# Shaping a minibinder against a Fusarium solute carrier family 40 protein

The target is a solute carrier family 40 protein from the fungus Fusarium, and the sequence used here may be a single domain of it.

Target sequence: MTSLAQSSKQSGFPPSAPLSPSLVTATKILSIVRIATGGACLFAPQLTCSLHGYYVPAPYALLVRMMGAREAINGALLFTAPDGKESDGGNRNIRRALWVGILADSMDICSVLYGFAMGEVGTSTAGILGTAAAGAITMAALMLRALRPSIGL

The site is mostly helical and largely hydrophobic. It includes the target's Y60, L62, L63, M66 and M67, with the charged R70 just beyond them and another helical stretch running from V100 to M118. The binder, 94 residues long, lays two helices against this surface.

Starting binder: HHLGPGEEKAELQKAKIKLAKKVLEINEAANKIVVKAHKKMIADIRAKAKEAGKLDSEEGREAVEEEVKKLDRQLKSLLFLNNLNTGALVAAIL

Co-folded model of the target and the binder:
């Protein structure tokens, strides 16, 4: 592992700018929301779904639990992405986690549209879930724009 | 034995591929478990409706069929969402 320490030494580049406090705060908020949502689906899948107007029979709860576990993992990935010991303050890890989240939210939107087209999901449920996913994507996109290394090229 | 940087990347990639395969295997197993439980639930619904005499009238038969259709659609939607969610995780791993 000693070669990793040597390859990360870049004396010819300026040090990365520290992450802004508002960006760190946004990262923690988004990660906590994903962890909480994932945990709710993992531990109380039928209750969580019913609060959004979507009623899931007990035999299908396993699928909701598995999706919840994956959502919580995505949140944990984002929560642990900032790293003051990295030369970039965790910038690359945060961008990776944000893109993973955008991908997942985009697929959630596709799934909500599919459920709406099949008549399974009501207008109210589709609106709530779609707005939440679009809001998360928008927040992540703004954070990605703020993370661009325009100063320390 | 010390691994060089290229060997470390190759070992990391092998671990990522192994993890992605495991995730896909677990997802398929879960889908099969849920489909089997769904079929049992449908059979139970029909058996209970027959025992209650609901299948003796056209109104009862239509109500049971509508409930079954709604459950079939819901399962298909959840399987679709679960497969997309699994795909997103595999992409994040790789």
């Amino acid at each position: 592992m000693t070669s990793l320490a040597q390859s990360s030494k870049q004396s010819g580049f300026p040090p990365s700018a520290p992450l802004s406090p508002s960006l760190v705060t946004a990262t923690k908020i988004l990660s906590i929301v994903r962890i909480a949502t994932g945990g709710a689906c993992l531990f109380a899948p039928q209750l969580t779904c019913s609060l959004h107007g979507y009623y899931v029979p007990a035999p299908y709860a396993l699928l909701v639990r598995m999706m919840g576990a994956r959502e919580a993992i995505n949140g944990a990935l984002l929560f642990t992405a900032p790293d003051g010991k990295e030369s970039d303050g965790g910038n690359r890890n945060i961008r990776r986690a944000l893109w993973v989240g955008i991908l997942a939210d985009s697929m959630d939107i596709c799934s909500v549209l599919y459920g709406f087209a099949m008549g399974e999901v009501g207008t109210s449920t589709a609106g709530i879930l779609g707005t939440a996913a679009a809001g998360a994507i928008t927040m992540a996109a703004l954070m990605l724009r703020a993370l661009r290394p325009s100063i320390g090229l | 034995h010390h691994l060089g940087p290229g060997e470390e990347k190759a070992e990391l990639q092998k671990a990522k591929i192994k993890l992605a395969k495991k995730v896909l295997e677990i997802n398929e197993a879960a889908n099969k478990i849920v489909v089997k439980a769904h079929k049992k639930m449908i059979a139970d619904i029909r058996a209970k409706a027959k025992e209650a005499g609901k299948l003796d009238s056209e109104e009862g038969r239509e109500a049971v069929e509508e409930e079954v259709k709604k459950l079939d659609r819901q399962l298909k939607s959840l399987l679709f969402l679960n497969n997309l969610n699994t795909g997103a995780l595999v992409a994040a791993i790789l």

All structures and effects on binding are computed estimates that no experiment has tested. Each step makes one replacement in the baseline, the best design so far, and is compared with it.

## 1. L89F

The binder's L89, on its second helix, rests against the target's R70. What happens when an aromatic ring takes its place?

The modelled interface improves, and L89F joins the baseline. F89 keeps the old contact and also reaches target I73, while binder N27 gains a hydrogen bond to target R70. The longer reach probably lets it cover more hydrophobic surface.

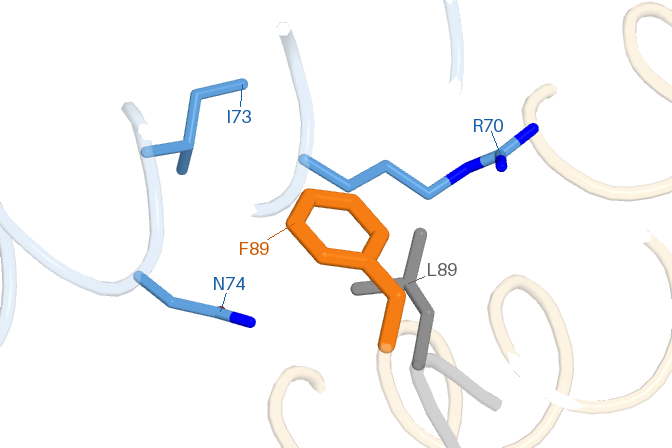
L89F beside target R70, I73 and N74, with the old side chain gray, the new one orange and target residues blue. Only one of the repeated predictions is pictured each time, with dashes for its possible hydrogen bonds; the description keeps to bonds found in a majority of the models.

## 2. A91Y

Binder A91 only grazes target R96. Does a much larger tyrosine make more of this position?

The ranking hardly moves, so alanine stays. Y91 does lie against target V100, but that contact apparently adds little.

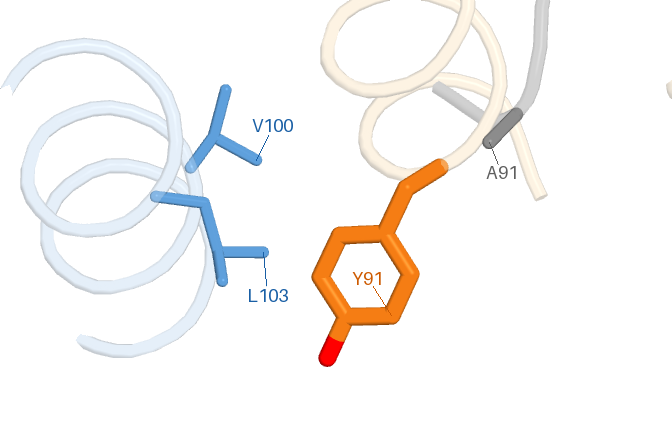
A91Y with target V100 and L103.

## 3. T86Q

Binder T86 forms a hydrogen bond with target R70. Is the longer glutamine a better partner?

It ranks about the same, and threonine remains. Q86 keeps the bond and also leans on the arginine, suggesting that either polar side chain can do this job.

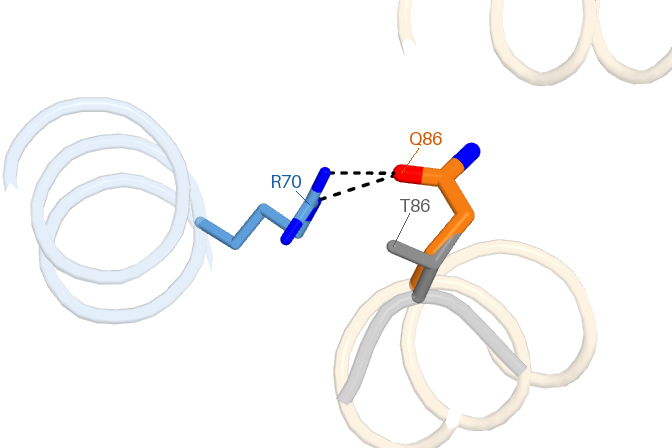
T86Q with target R70.

## 4. K70R

The binder's K70 has no steady contact with the target. Can exchanging one positive side chain for another matter?

The design ranks higher, and K70R is carried forward. The new binder R70 just brushes target E120. Elsewhere, binder Q74, K76 and F80 gain contacts with target E120, M118 and Y114 respectively, while binder N27 loses its hydrogen bond. Arginine's broad charged tip may suit the nearby glutamate, though the benefit could also come from those neighboring contacts.

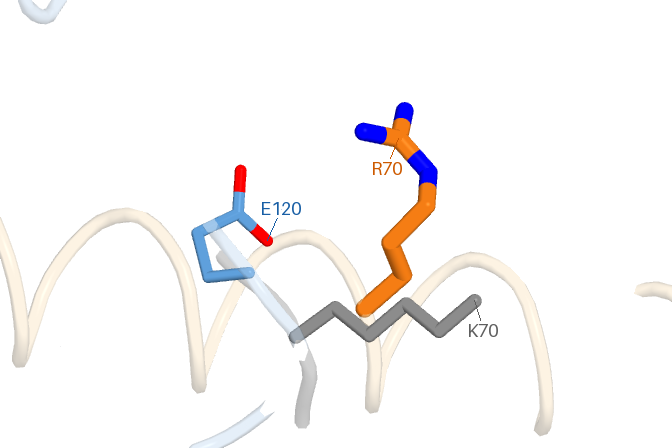
Binder K70R with target E120.

## 5. N82Q

Binder N82 touches target L63 and hydrogen-bonds to target R70. What does lengthening it by one carbon do?

Very little changes in the ranking, so asparagine is retained. Q82 keeps both interactions, presumably because it offers the same amide group, while binder A30 loses touch with target L62.

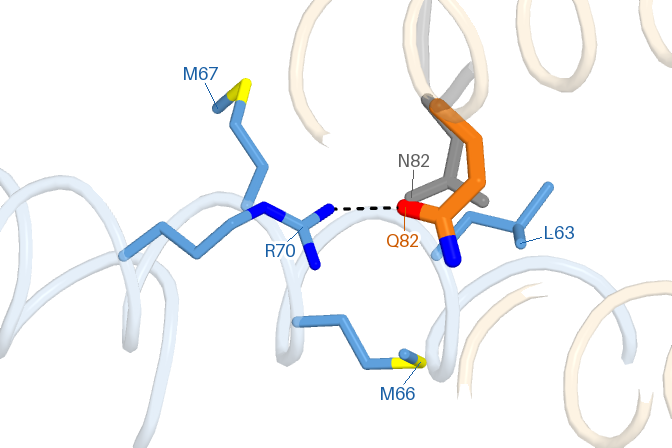
N82Q among target L63, M66, M67 and R70.

## 6. L81A

Binder L81 sits against target M67 and S111. How does the design fare when it is cut back to alanine?

The modelled interface improves, and L81A enters the baseline. A81 still meets M67 but no longer S111, and binder N27 regains its bond to target R70. Leucine may have been too bulky for the helix to settle comfortably, although the contacts alone do not establish this.

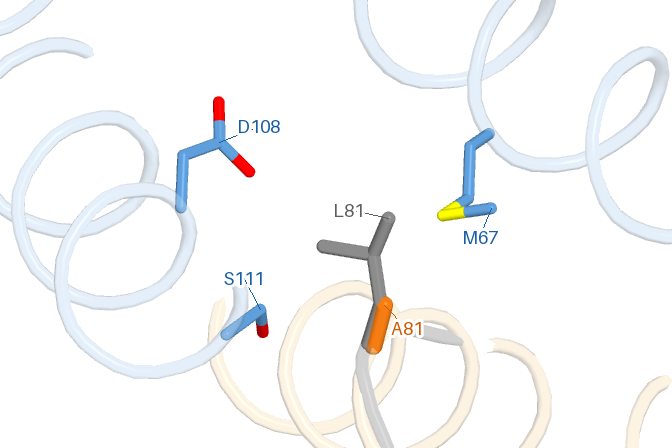
L81A with target M67, D108 and S111.

## 7. N82S

Binder N82 now touches target M67 as well as L63, and still bonds to target R70. Can a short serine stand in?

The variant ranks level with the baseline and is not adopted. S82 only skims those residues, and the bonds to target R70 from binder positions 82 and 27 disappear. As glutamine is also tolerated, the exact side chain here seems to matter little.

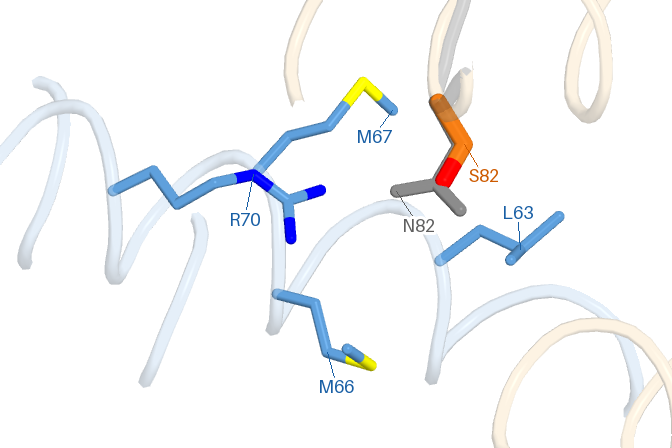
N82S among target L63, M66, M67 and R70.

## 8. F80I

Binder F80 lies against target S111 and Y114. What if branched isoleucine replaces the ring?

Neither design clearly outranks the other, and phenylalanine stays. I80 holds only Y114, which binder S77 now also meets, while binder K76 leaves target M118. These gains and losses may roughly cancel.

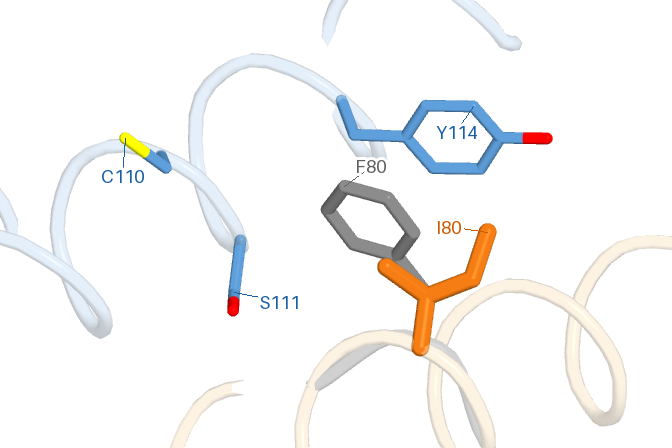
F80I with target C110, S111 and Y114.

## 9. F89M

In the current baseline, binder F89 covers target R70, I73 and N74. How does flexible methionine compare?

It ranks about equally, leaving F89 in place. M89 contacts R70 and I73 but not N74, and binder N85 now also rests on target R70. Phenylalanine and methionine both reach I73, which leucine did not, so reach may count for more than aromaticity.

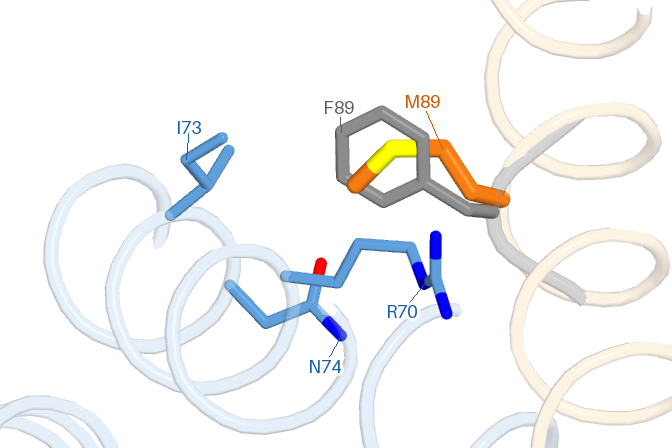
F89M with target R70, I73 and N74.

## 10. A91I

Binder A91 now makes glancing contact with target L103. Does isoleucine offer anything more?

The modelled interface is no better or worse, and alanine is kept. I91 settles against L103, yet as with tyrosine, extra contact brings no evident benefit. This position is probably peripheral.

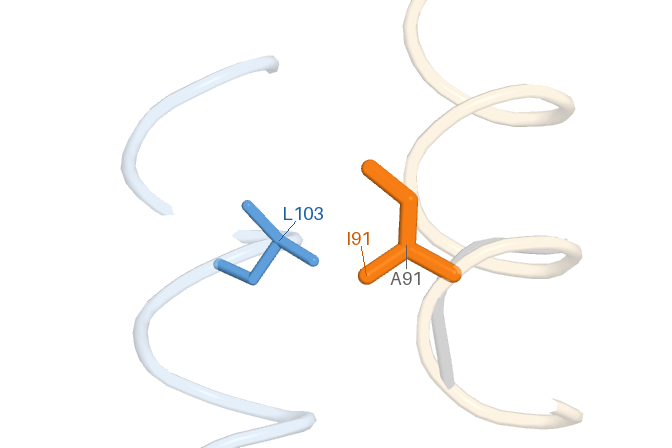
A91I with target L103.

## 11. H38M

On the binder's first helix, H38 presses against target Y60 and hydrogen-bonds to it. What follows from a switch to nonpolar methionine?

The ranking holds steady, so the baseline keeps histidine. M38 stays against Y60 without the bond, and binder A37 loses contact with target P59. Covering the tyrosine may be enough at this position.

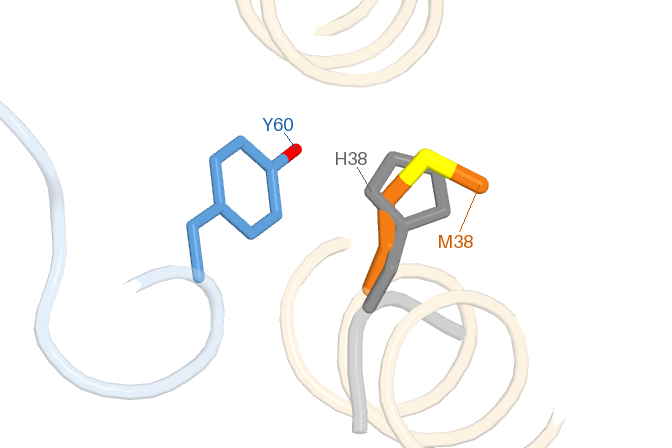
H38M with target Y60.

## 12. M41F

Binder M41 contacts target P59 and Y60. Would phenylalanine suit these rings better?

The two designs rank much alike, and methionine remains. F41 meets target P57 and P59 but leaves Y60, while binder L71 trades its backbone hydrogen bond to Y60 for a packing contact. The interactions seem to be rearranged without net gain.

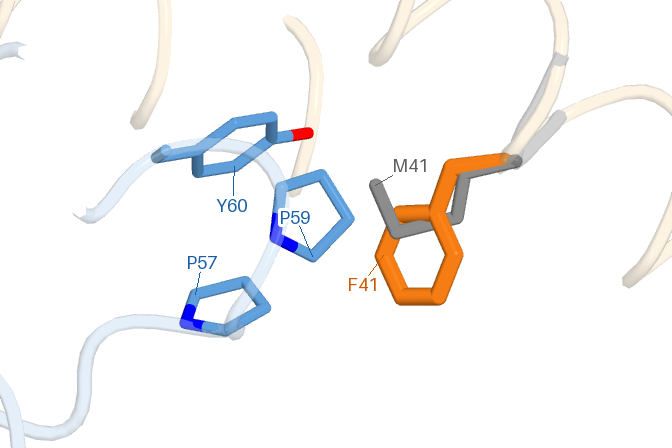
M41F with target P57, P59 and Y60.

## 13. L84S

Binder L84 leans on target M107. What is the effect of a small, polar serine here?

There is no appreciable shift in rank, and leucine stays. S84 scarcely reaches target M107 and S111, but binder A88 picks up contact with M107, perhaps compensating.

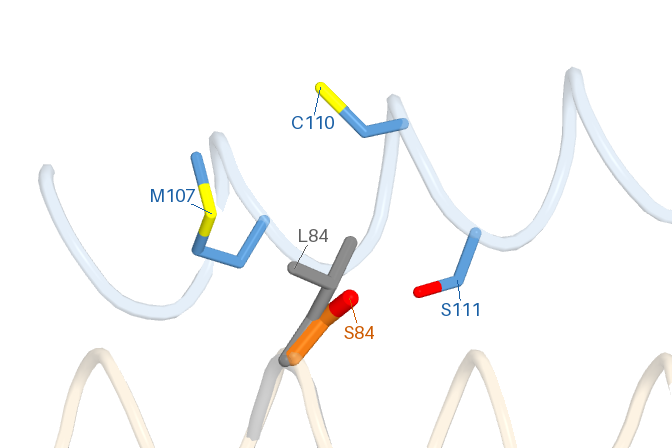
L84S with target M107, C110 and S111.

## 14. L75M

Binder L75 is another neighbor of target Y60. Does methionine fit differently?

The result is effectively a tie, so L75 is retained. M75 keeps the Y60 contact, although binder N27 loses its bond to target R70 and binder K76 parts from target M118. Either hydrophobic side chain appears adequate.

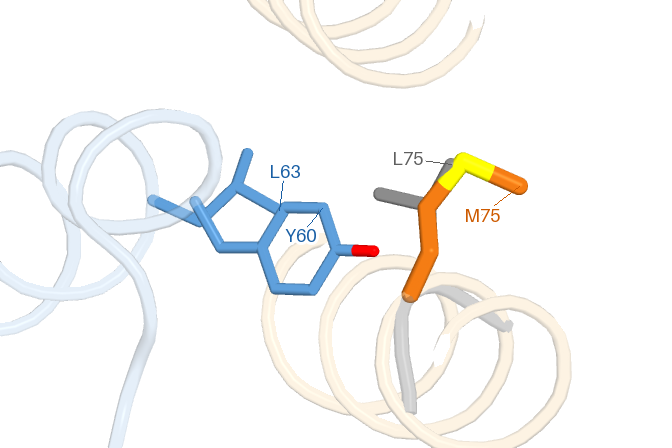
L75M with target Y60 and L63.

## 15. F80M

Binder F80 still spans target S111 and Y114. How does an unbranched methionine perform there?

The modelled interface is essentially as good as before, and the baseline is unchanged. M80 retains Y114, binder L84 and A88 pick up target S111 and M107 respectively, and binder N27 loses its bond. All three side chains tried here touch Y114, which may be all this position needs.

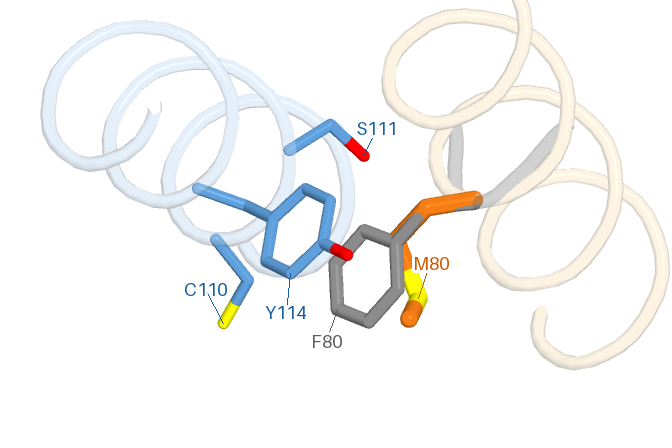
F80M with target C110, S111 and Y114.

## 16. A88T

Binder A88 rests on target L103. What does the somewhat larger threonine bring?

The rank stays about where it was, and the replacement is set aside. T88 touches target L103, A104 and M107, and binder N85 adds contact with target R70. The cost of partly burying a hydroxyl group might offset the wider contact.

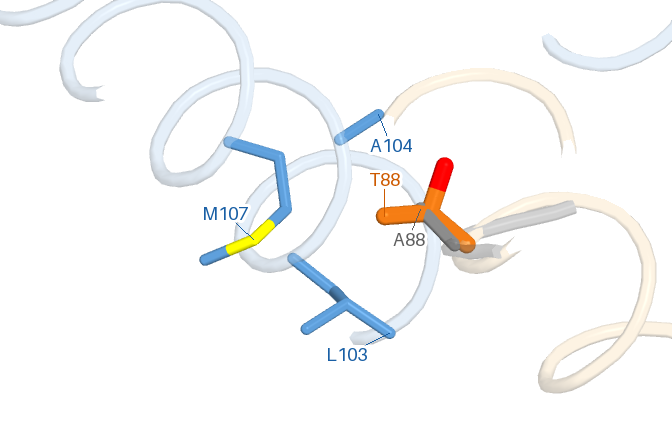
A88T with target L103, A104 and M107.

## The resulting design

The best design carries L89F, K70R and L81A, and it ranks far higher than the start.

Final binder: HHLGPGEEKAELQKAKIKLAKKVLEINEAANKIVVKAHKKMIADIRAKAKEAGKLDSEEGREAVEEEVKRLDRQLKSLLFANNLNTGAFVAAIL

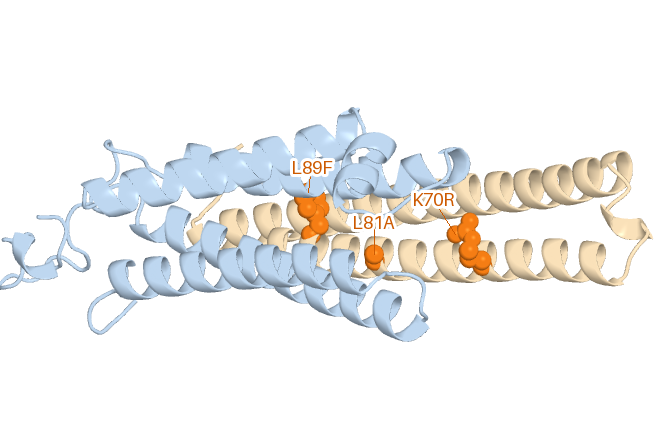
The final complex, with the target pale blue, the binder pale orange and the side chains changed by K70R, L81A and L89F as orange spheres.

## What does this target want from a binder?

The final interface is predicted with confidence, and much of it surrounds target Y60. Binder V34, H38, M41, Q74, L75 and L78 gather around that tyrosine, while binder A30, I33 and L79 help cover target L62, L63 and M66. This suggests keeping a mostly hydrophobic face here, though many of these positions were never varied.

Target R70 has polar partners, forming hydrogen bonds with binder N27, N82, N85 and T86. Not every bond seems necessary, since those from N27 and N82 can go without a clear drop in rank.

At the binder positions that move the ranking, the predictions favor a hydrophobic side chain at 89 that reaches target I73, either phenylalanine or methionine, and a small alanine at 81 against target M67. They also favor arginine at binder position 70, which forms a salt bridge with target E120 in the final model.

The lower-ranking choices to avoid are leucine at 81 or 89 and lysine at 70. Binder position 80 accepts several hydrophobic side chains, and added bulk at 88 or 91 makes more contact without any clear gain in predicted binding.